# Mutating an antibody Fv against a DUF1653 domain-containing protein

## The starting design

The starting design was an antibody Fv modelled against a DUF1653 domain-containing protein.

Target: MNLPAPAVPGIYRHYKGQRYRVLGTARHSETLEPMVVYQALYGEHGLWVRPAAMFAETVDLHGTPTARFALEQAEADPAGNTPAPAGMNP

Starting design: VH: QITLKESGPTLVKPTQTLTLTCTVSGFSLTILDFNWIRQPPGKALEWLGVIESSGEKYYNAAFMSRLTITKDNSKNQVVLTMNNMDPVDTATYYCARTLHPDSAFIFSYWGQGTLVTVSS VL: DIQMTQSPSSLSASVGDRVTITCKASQDVVDDLAWYQQKPGKAPKLLIYDAKHRQTGVPDRFSGSGYGTDFTFTISSLQPEDIATYFCQQGDYELGTFGQGTKLEIK

Structure prediction before any mutation:
Amino acid sequence: MNLPAPAVPGIYRHYKGQRYRVLGTARHSETLEPMVVYQALYGEHGLWVRPAAMFAETVDLHGTPTARFALEQAEADPAGNTPAPAGMNP
Amino acid sequence: QITLKESGPTLVKPTQTLTLTCTVSGFSLTILDFNWIRQPPGKALEWLGVIESSGEKYYNAAFMSRLTITKDNSKNQVVLTMNNMDPVDTATYYCARTLHPDSAFIFSYWGQGTLVTVSS
Amino acid sequence: DIQMTQSPSSLSASVGDRVTITCKASQDVVDDLAWYQQKPGKAPKLLIYDAKHRQTGVPDRFSGSGYGTDFTFTISSLQPEDIATYFCQQGDYELGTFGQGTKLEIK
Repeated sequence: MNLPAPAVPGIYRHYKGQRYRVLGTARHSETLEPMVVYQALYGEHGLWVRPAAMFAETVDLHGTPTARFALEQAEADPAGNTPAPAGMNP
Repeated sequence: QITLKESGPTLVKPTQTLTLTCTVSGFSLTILDFNWIRQPPGKALEWLGVIESSGEKYYNAAFMSRLTITKDNSKNQVVLTMNNMDPVDTATYYCARTLHPDSAFIFSYWGQGTLVTVSS
Repeated sequence: DIQMTQSPSSLSASVGDRVTITCKASQDVVDDLAWYQQKPGKAPKLLIYDAKHRQTGVPDRFSGSGYGTDFTFTISSLQPEDIATYFCQQGDYELGTFGQGTKLEIK
């Protein structure tokens, strides 16, 4: 099974420019599918979940592979784990 | 269960103002964004505008001089007001919500729609 | 405004056929493109989003591909219940533009 690594908690930028905070990765209780828990940093700051594989996708932005959500600033997750520093943003 | 239902008049005379209400069940208007989209008979869908969970509004430029979208969180209602109706505005009007917060214009939940006819 | 042009405007196919519909955007929309099915008298139903992801509950015979300006929607084996009009739609935040539709009939 080729499951993506858990998303590093922190601030991410969507390729369209808006920012989101990832709180961590949870498992869907019925399917066990890994789900990224994230919060919009605009509007009402609602909490959302998305399949981790979709969250981790790259898009082809004008011929350049670009993360759909690019980590900008790592944060400690709610469980107290220290995430690895981000190194992937253009 | 999440449902959206449009209600309002089905016949409007030219120059009159149309008011449609989308009644939302199953979740709060403070969490999600709500859109109005219309479809003239036999034609493509046209996005009209959105009211975000925050209350901020954005309108299609082609209609923005005539449109107002409001909401009442306590009644779970989103309201479309469109001034100066013309026979070309005859269409089925839908309310809809988006799929993901990062996919602002991809609509996964739709009301049944209501046909509004504009004629003398 | 972004214009979405579908091809063909209509087509007839037999049950079991592979059906392909194309959609061209006038500007680069990356992969922010959806496909909808609409049956007479009904609201549109979302089938495909982000060019390639199938919405929950949509059968495996429906698929999408493409990026940028050129997108393809495929029904791998047409079924009788697939008679409908199909629309593409780009997800630009301020415009939300839909294609004109492709009417699919079974011969």

All structures and binding effects here were computed, not measured. Numbering is sequential along each chain, and residues named as contact partners belong to the target.

In CDR-H3, heavy-chain H100, P101 and D102 sat against target strands bearing Y38, W48 and R50. Light-chain D31, D32 and D50 formed salt bridges among the target's K16, R50 and R68. This design was the first parent, the running best on which mutants were built.

## Heavy-chain S54G + H100W

Heavy-chain S54 lay against G43, and heavy-chain H100 hydrogen-bonded to R50. According to the structural model, the pair left binding essentially unaffected, and the parent was kept. The tryptophan packed against W48 and R50, perhaps offsetting the lost hydrogen bond and G43 contact.

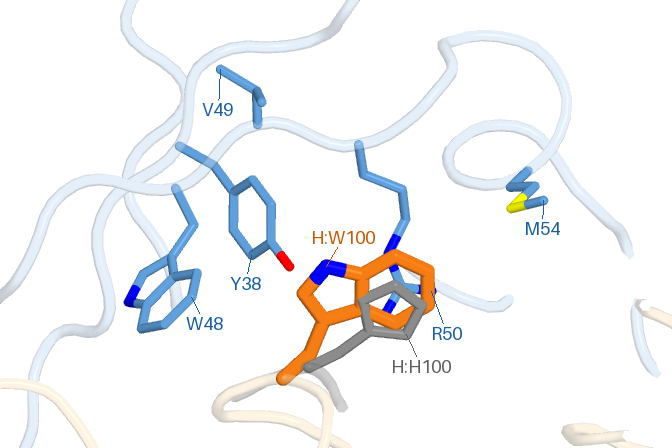
Heavy-chain H100W near target W48 and R50, with the old side chain gray, the new one orange and target residues blue. Here and below, any dashes link polar atoms that lie close in one sampled model; the text follows the consensus of the predictions, so the two can differ.

## Heavy-chain L32I + S54T, light-chain D31R + Y49F

Heavy-chain L32 and S54 touched W48 and G43. Light-chain D31 bonded to Y15 and R68, and light-chain Y49 touched M54. These mutations yielded a looser predicted binder, with no reliable pose. An arginine facing R68 may have turned attraction into repulsion.

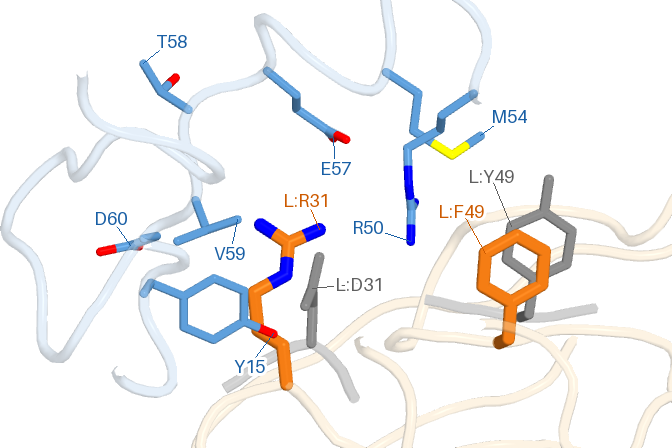
Light-chain D31R + Y49F with target Y15, M54 and E57.

## Heavy-chain F34V + S54E + H100G + D102E

On the heavy chain, F34 had no steady contact, S54 touched G43, and both H100 and D102 engaged R50. The computed verdict was an impaired binder. Heavy-chain E102 kept the salt bridge but left Y20 and F69, while the glycine only grazed W48. Reduced packing around CDR-H3 was a plausible cause.

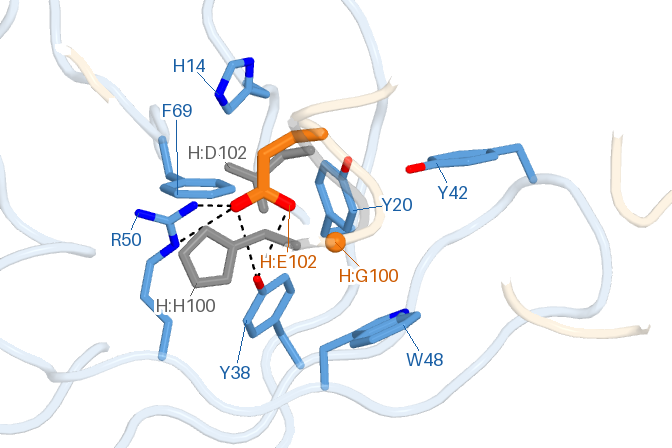
Heavy-chain D102E + H100G with target Y20, Y38 and R50.

## Heavy-chain L32Y + D102G, light-chain V30L + Y49D

Heavy-chain L32 touched W48, and heavy-chain D102 bonded to Y38 and R50. Light-chain V30 met Y15 and V59, and light-chain Y49 met M54. The mutant was predicted to be much weaker than the parent and could not be placed confidently. Glycine removed a well-paired carboxylate, probably one part of the damage.

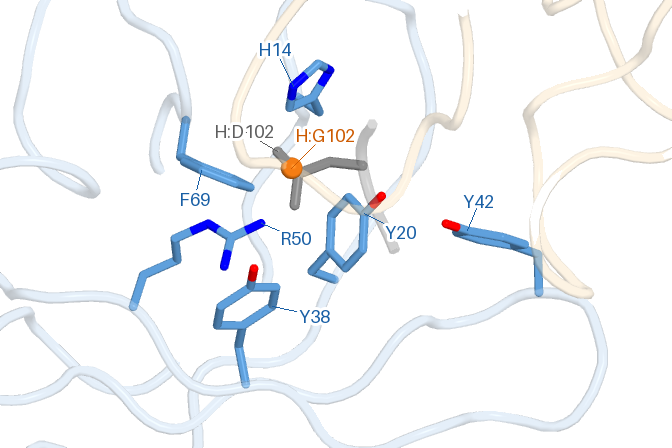
Heavy-chain D102G with target H14, Y38 and R50.

## Light-chain D31P + D50N

Both aspartates paired with R68; light-chain D31 also bonded to Y15, and light-chain D50 to R50. Versus the parent, this mutant was probably the weaker binder in the model. Proline rested on Y15 and V59, and asparagine only brushed R68. Nonpolar packing apparently could not replace the salt bridges.

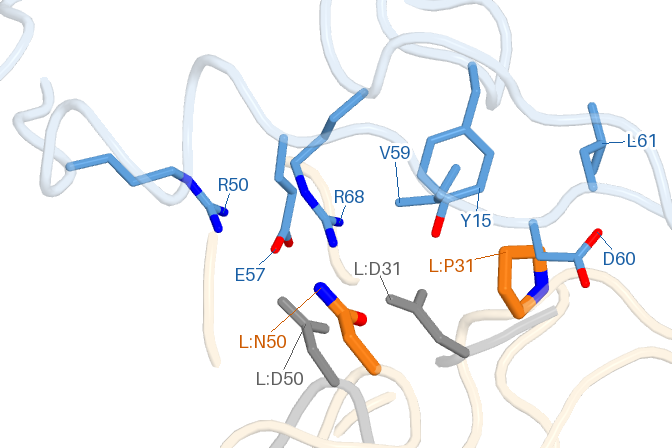
Light-chain D31P + D50N with target Y15, V59 and R68.

## Heavy-chain T30L + D102N, light-chain D28Y + K52D

Heavy-chain T30 grazed E44, and heavy-chain D102 paired with R50. Light-chain D28 bonded to H62, and light-chain K52 grazed E57. In the structural model, the mutations decreased binding. Asparagine reduced the R50 salt bridge to a hydrogen bond, which may have outweighed the tyrosine's new contacts with D60 and L61.

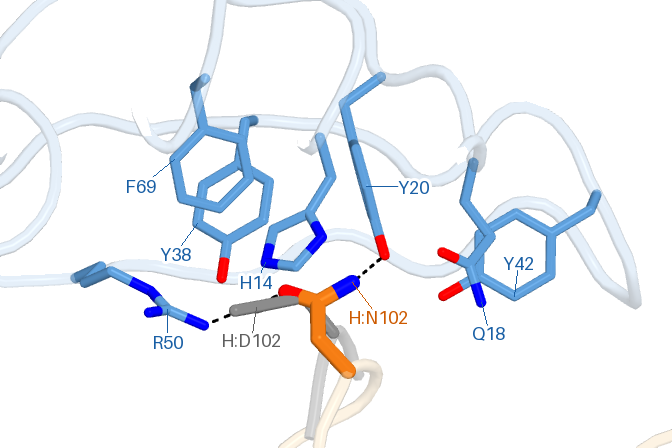
Heavy-chain D102N with target H14, Y20 and R50.

## Heavy-chain T30S + S53P, light-chain D32N + Y49N

Heavy-chain T30 and S53 lay by E44, light-chain D32 paired with K16, and light-chain Y49 touched M54. The set yielded a far looser predicted binder without a dependable pose. Neutralizing the partner of K16, shrinking the tyrosine and constraining CDR-H2 with proline could each have contributed.

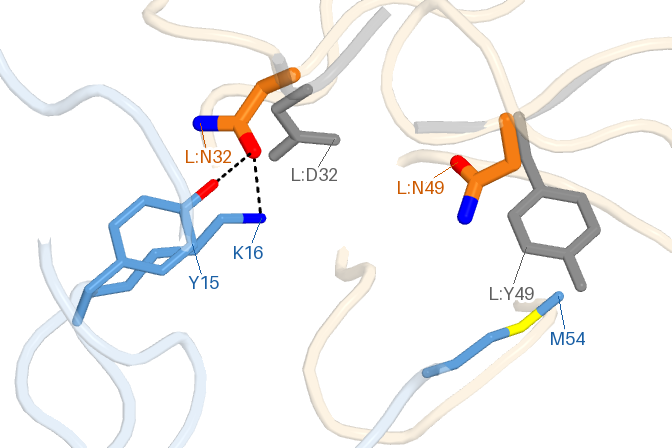
Light-chain D32N + Y49N with target Y15, K16 and M54.

## Heavy-chain L32Y + H100Y, light-chain D28S + Y49G

Heavy-chain L32 and H100 contacted W48 and R50, respectively, and light-chain D28 and Y49 contacted H62 and M54. The modelled verdict was impairment. Both new tyrosines preserved packing, but the hydrogen bond to R50 disappeared. The two shortened light-chain residues lost their contacts, which likely added to the cost.

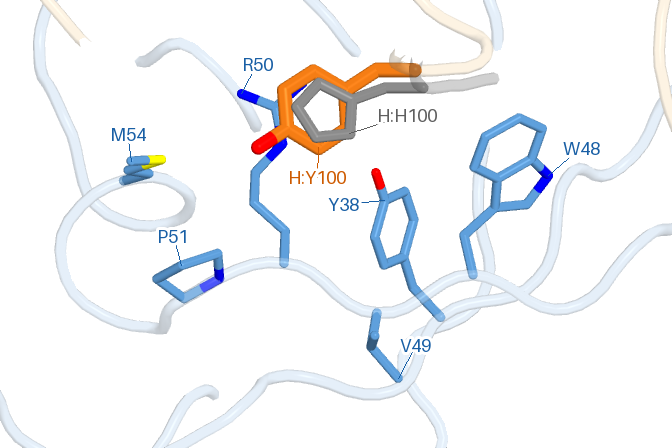
Heavy-chain H100Y with target W48, R50 and M54.

## Heavy-chain D102E, light-chain Q55Y

Heavy-chain D102 sat among H14, Y20 and F69 and bonded to Y38 and R50, while light-chain Q55 had no steady contact. The prediction was a probable wash, so the parent stayed. Glutamate reproduced all those interactions, and the tyrosine added none. The site appeared to accept either acid when the rest of CDR-H3 was intact.

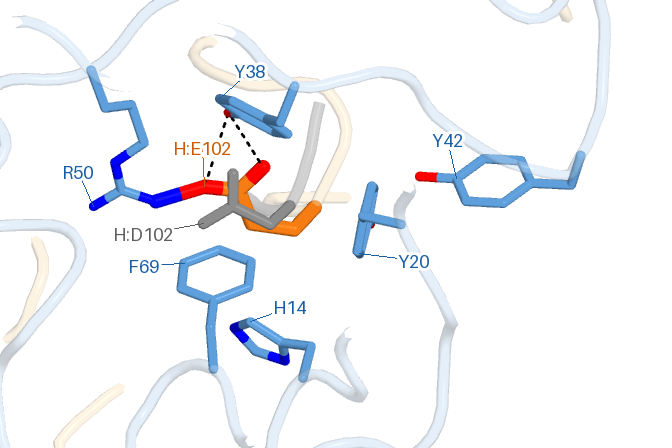
Heavy-chain D102E with target Y38, R50 and F69.

## Heavy-chain T30N + P101L + D102Q, light-chain D31K

On the heavy chain, T30 grazed E44, P101 nestled against Y38 and W48, and D102 paired with R50. Light-chain D31 paired with R68. The mutant was computed to be far weaker than the parent, and its placement was uncertain. Two target arginines had lost acidic partners, and removing proline may also have loosened CDR-H3.

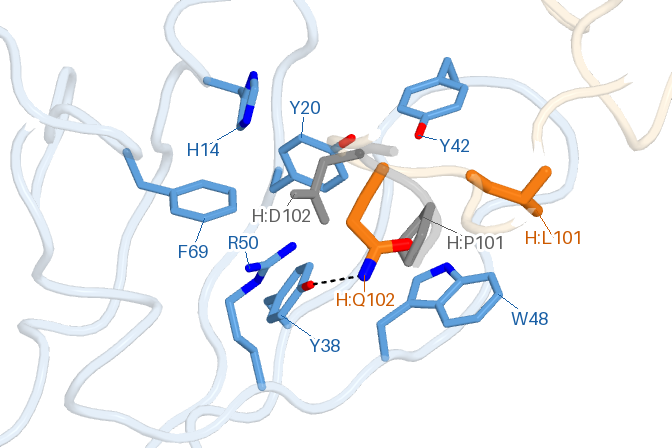
Heavy-chain D102Q + P101L with target Y38, W48 and R50.

## Heavy-chain I31N, light-chain D31E + D50Q + K52H

Heavy-chain I31 grazed W48. On the light chain, D31 paired with R68, D50 paired with R50 and R68, and K52 grazed E57. Against the parent, the mutant was expected to bind more weakly. Glutamate kept its salt bridge and asparagine gained a backbone hydrogen bond to E44, but glutamine made only glancing contacts. Lost charge at light-chain position 50 was again a suspect.

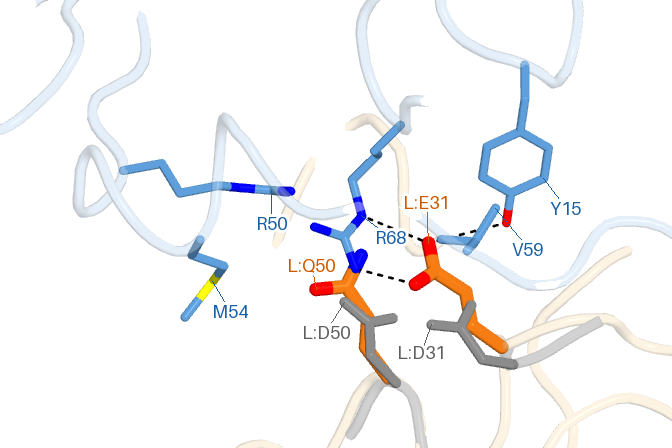
Light-chain D31E + D50Q with target Y15, R50 and R68.

## Heavy-chain L32F + S54T

Heavy-chain L32 in CDR-H1 leaned on W48, and heavy-chain S54 in CDR-H2 on G43. According to the model, the pair decreased binding. Both larger residues kept the same partners, so the contacts did not explain the result.

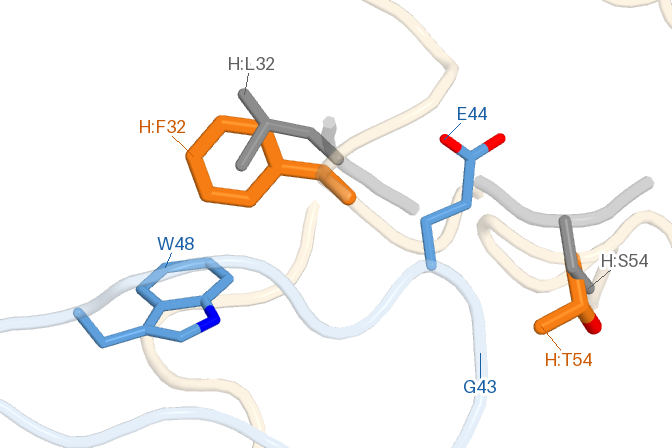
Heavy-chain S54T + L32F with target G43, E44 and W48.

## Heavy-chain S54E, light-chain D92Y

Heavy-chain S54 touched G43, while light-chain D92 in CDR-L3 had no steady partner. The pair yielded a tighter predicted binder, which became the parent. Glutamate kept the G43 contact, and tyrosine packed against Y15 and K16 and hydrogen-bonded to H62. A ring with a polar tip plausibly suited this mixed surface, although neither mutation was tested alone.

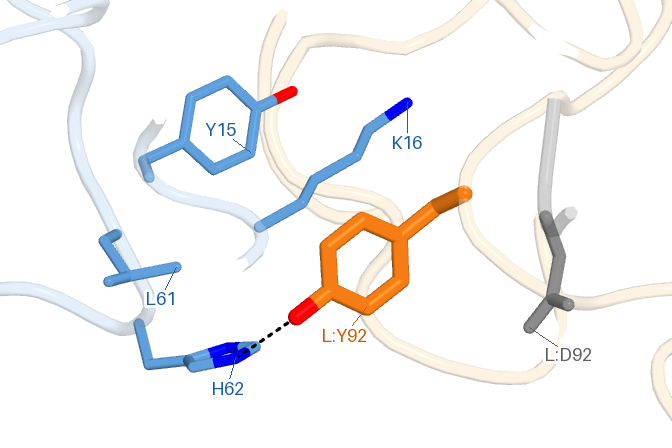
Light-chain D92Y with target Y15, K16 and H62.

## Heavy-chain E54D + D102M

Heavy-chain E54 touched G43, and heavy-chain D102 still bonded to Y38 and R50. The computed verdict was a poorer binder. The shorter aspartate lost contact, and methionine lay against H14, K16, Q18 and Y20 without replacing either bond. Filling this site seemed insufficient without a negative charge.

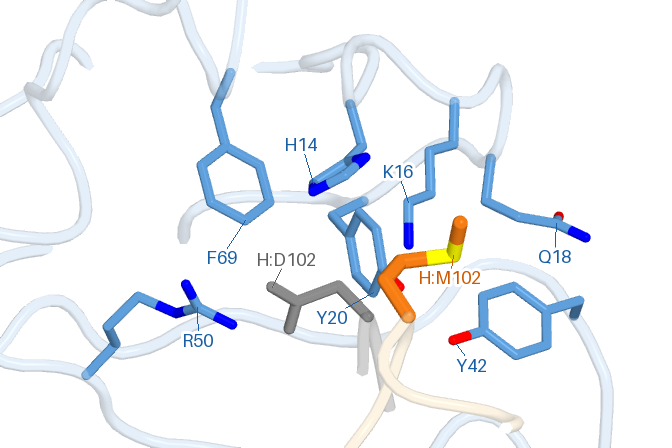
Heavy-chain D102M with target H14, Y20 and R50.

## Heavy-chain L32N, light-chain D31L + D50N + Y92M

Heavy-chain L32 touched W48, light-chain D31 and D50 paired with R68, and light-chain Y92 bonded to H62. The prediction was a large impairment, with no trustworthy pose. Removing both acids near R68 probably compounded the loss of a hydrophobic side chain and an aromatic one.

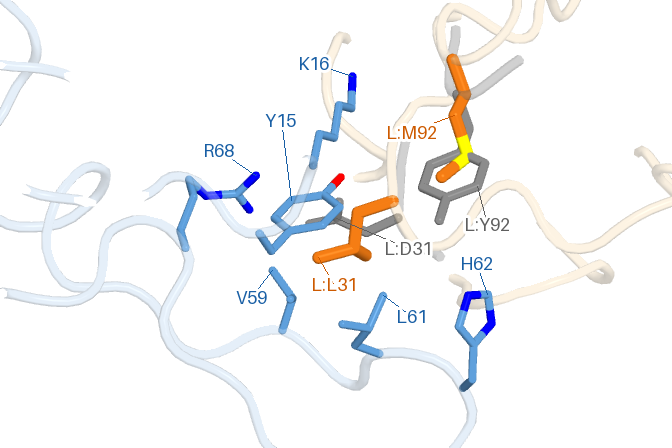
Light-chain Y92M + D31L, laid onto the parent's pose, with target Y15, H62 and R68.

## Heavy-chain H100N, light-chain Y92F

Heavy-chain H100 rested on R50, and light-chain Y92 contacted Y15, K16 and H62. The mutant was modelled as a weaker binder than the parent. Asparagine scarcely reached R50, and phenylalanine, lacking the hydroxyl, kept only Y15. Either loss could have mattered.

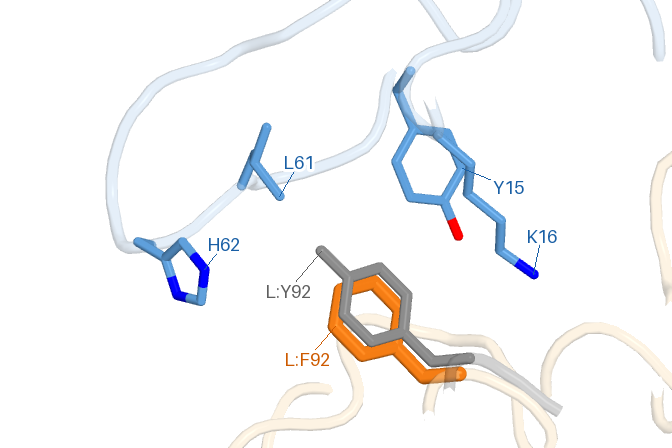
Light-chain Y92F with target Y15, K16 and H62.

## Heavy-chain I31L + S53V + F107N, light-chain L95S

Heavy-chain I31 grazed W48, and the other three residues had no steady contact in this parent. The mutant was predicted to be much the stronger binder, and all four mutations were carried forward.

Leucine packed against E44 and W48, and valine against Y42. Nearby, heavy-chain T30 gained a hydrogen bond to E44, and heavy-chain E54 reached Y42. A closer fit around this target loop may have outweighed losses elsewhere, including the bridge from light-chain D50 to R50. Heavy-chain N107 and light-chain S95 made no steady contact, though indirect effects remained possible.

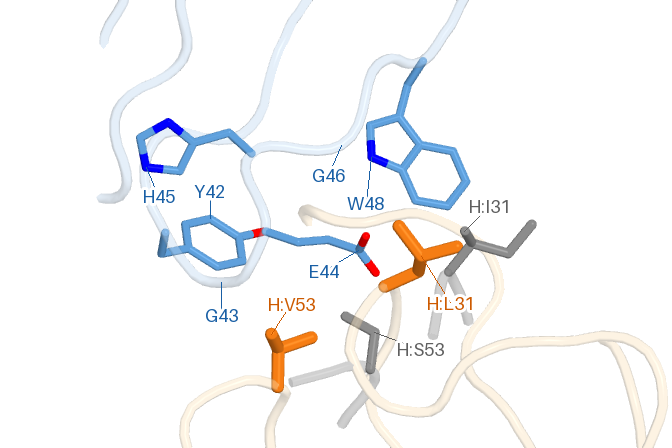
Heavy-chain I31L + S53V with target Y42, E44 and W48.

## Heavy-chain L31F, light-chain Y49D

Heavy-chain L31 lay against E44 and W48, and light-chain Y49, a framework residue, against M54. In the structural model, the pair reduced binding. Phenylalanine kept both partners and added G46, but aspartate lost M54, and heavy-chain H100 lost its hydrogen bond to R50. Uncovering the nonpolar methionine was one plausible cost.

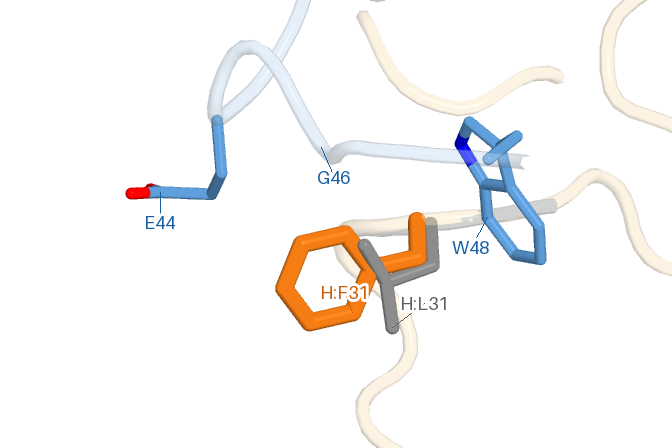
Heavy-chain L31F with target E44, G46 and W48.

## The final design

The best design carried heavy-chain I31L + S53V + S54E + F107N and light-chain D92Y + L95S. It had a confidently modelled interface and was predicted to bind far better than the start.

Final design: VH: QITLKESGPTLVKPTQTLTLTCTVSGFSLTLLDFNWIRQPPGKALEWLGVIEVEGEKYYNAAFMSRLTITKDNSKNQVVLTMNNMDPVDTATYYCARTLHPDSAFINSYWGQGTLVTVSS VL: DIQMTQSPSSLSASVGDRVTITCKASQDVVDDLAWYQQKPGKAPKLLIYDAKHRQTGVPDRFSGSGYGTDFTFTISSLQPEDIATYFCQQGYYESGTFGQGTKLEIK

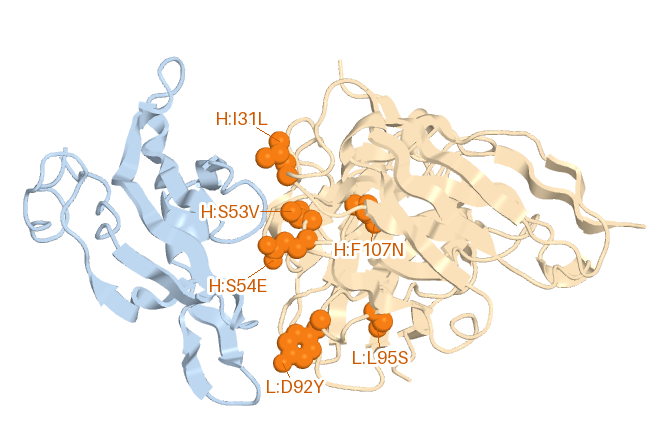
The final complex, with the target pale blue, the binder pale orange and side chains that differ from the start as orange spheres.

## What this target wanted

The predictions favored acids facing the target's basic residues: aspartate or glutamate at heavy-chain 102 for R50, light-chain D31 and D50 for R68, and light-chain D32 for K16. Around these, they favored keeping heavy-chain L32, H100 and P101 against the W48 and R50 surface, and light-chain Y49 against M54.

The gains came with added packing on target loops. Favored designs had tyrosine at light-chain 92 between Y15 and H62, and glutamate at heavy-chain 54 beside G43. The best added aliphatic side chains suited to the surface from Y42 to W48, leucine at heavy-chain 31 and valine at heavy-chain 53.

The predictions disfavored mutants that neutralized or reversed the salt-bridging acids, or that replaced heavy-chain L32 or light-chain Y49 or Y92, even conservatively. Because mutations always came in groups, each positional preference remained an inference.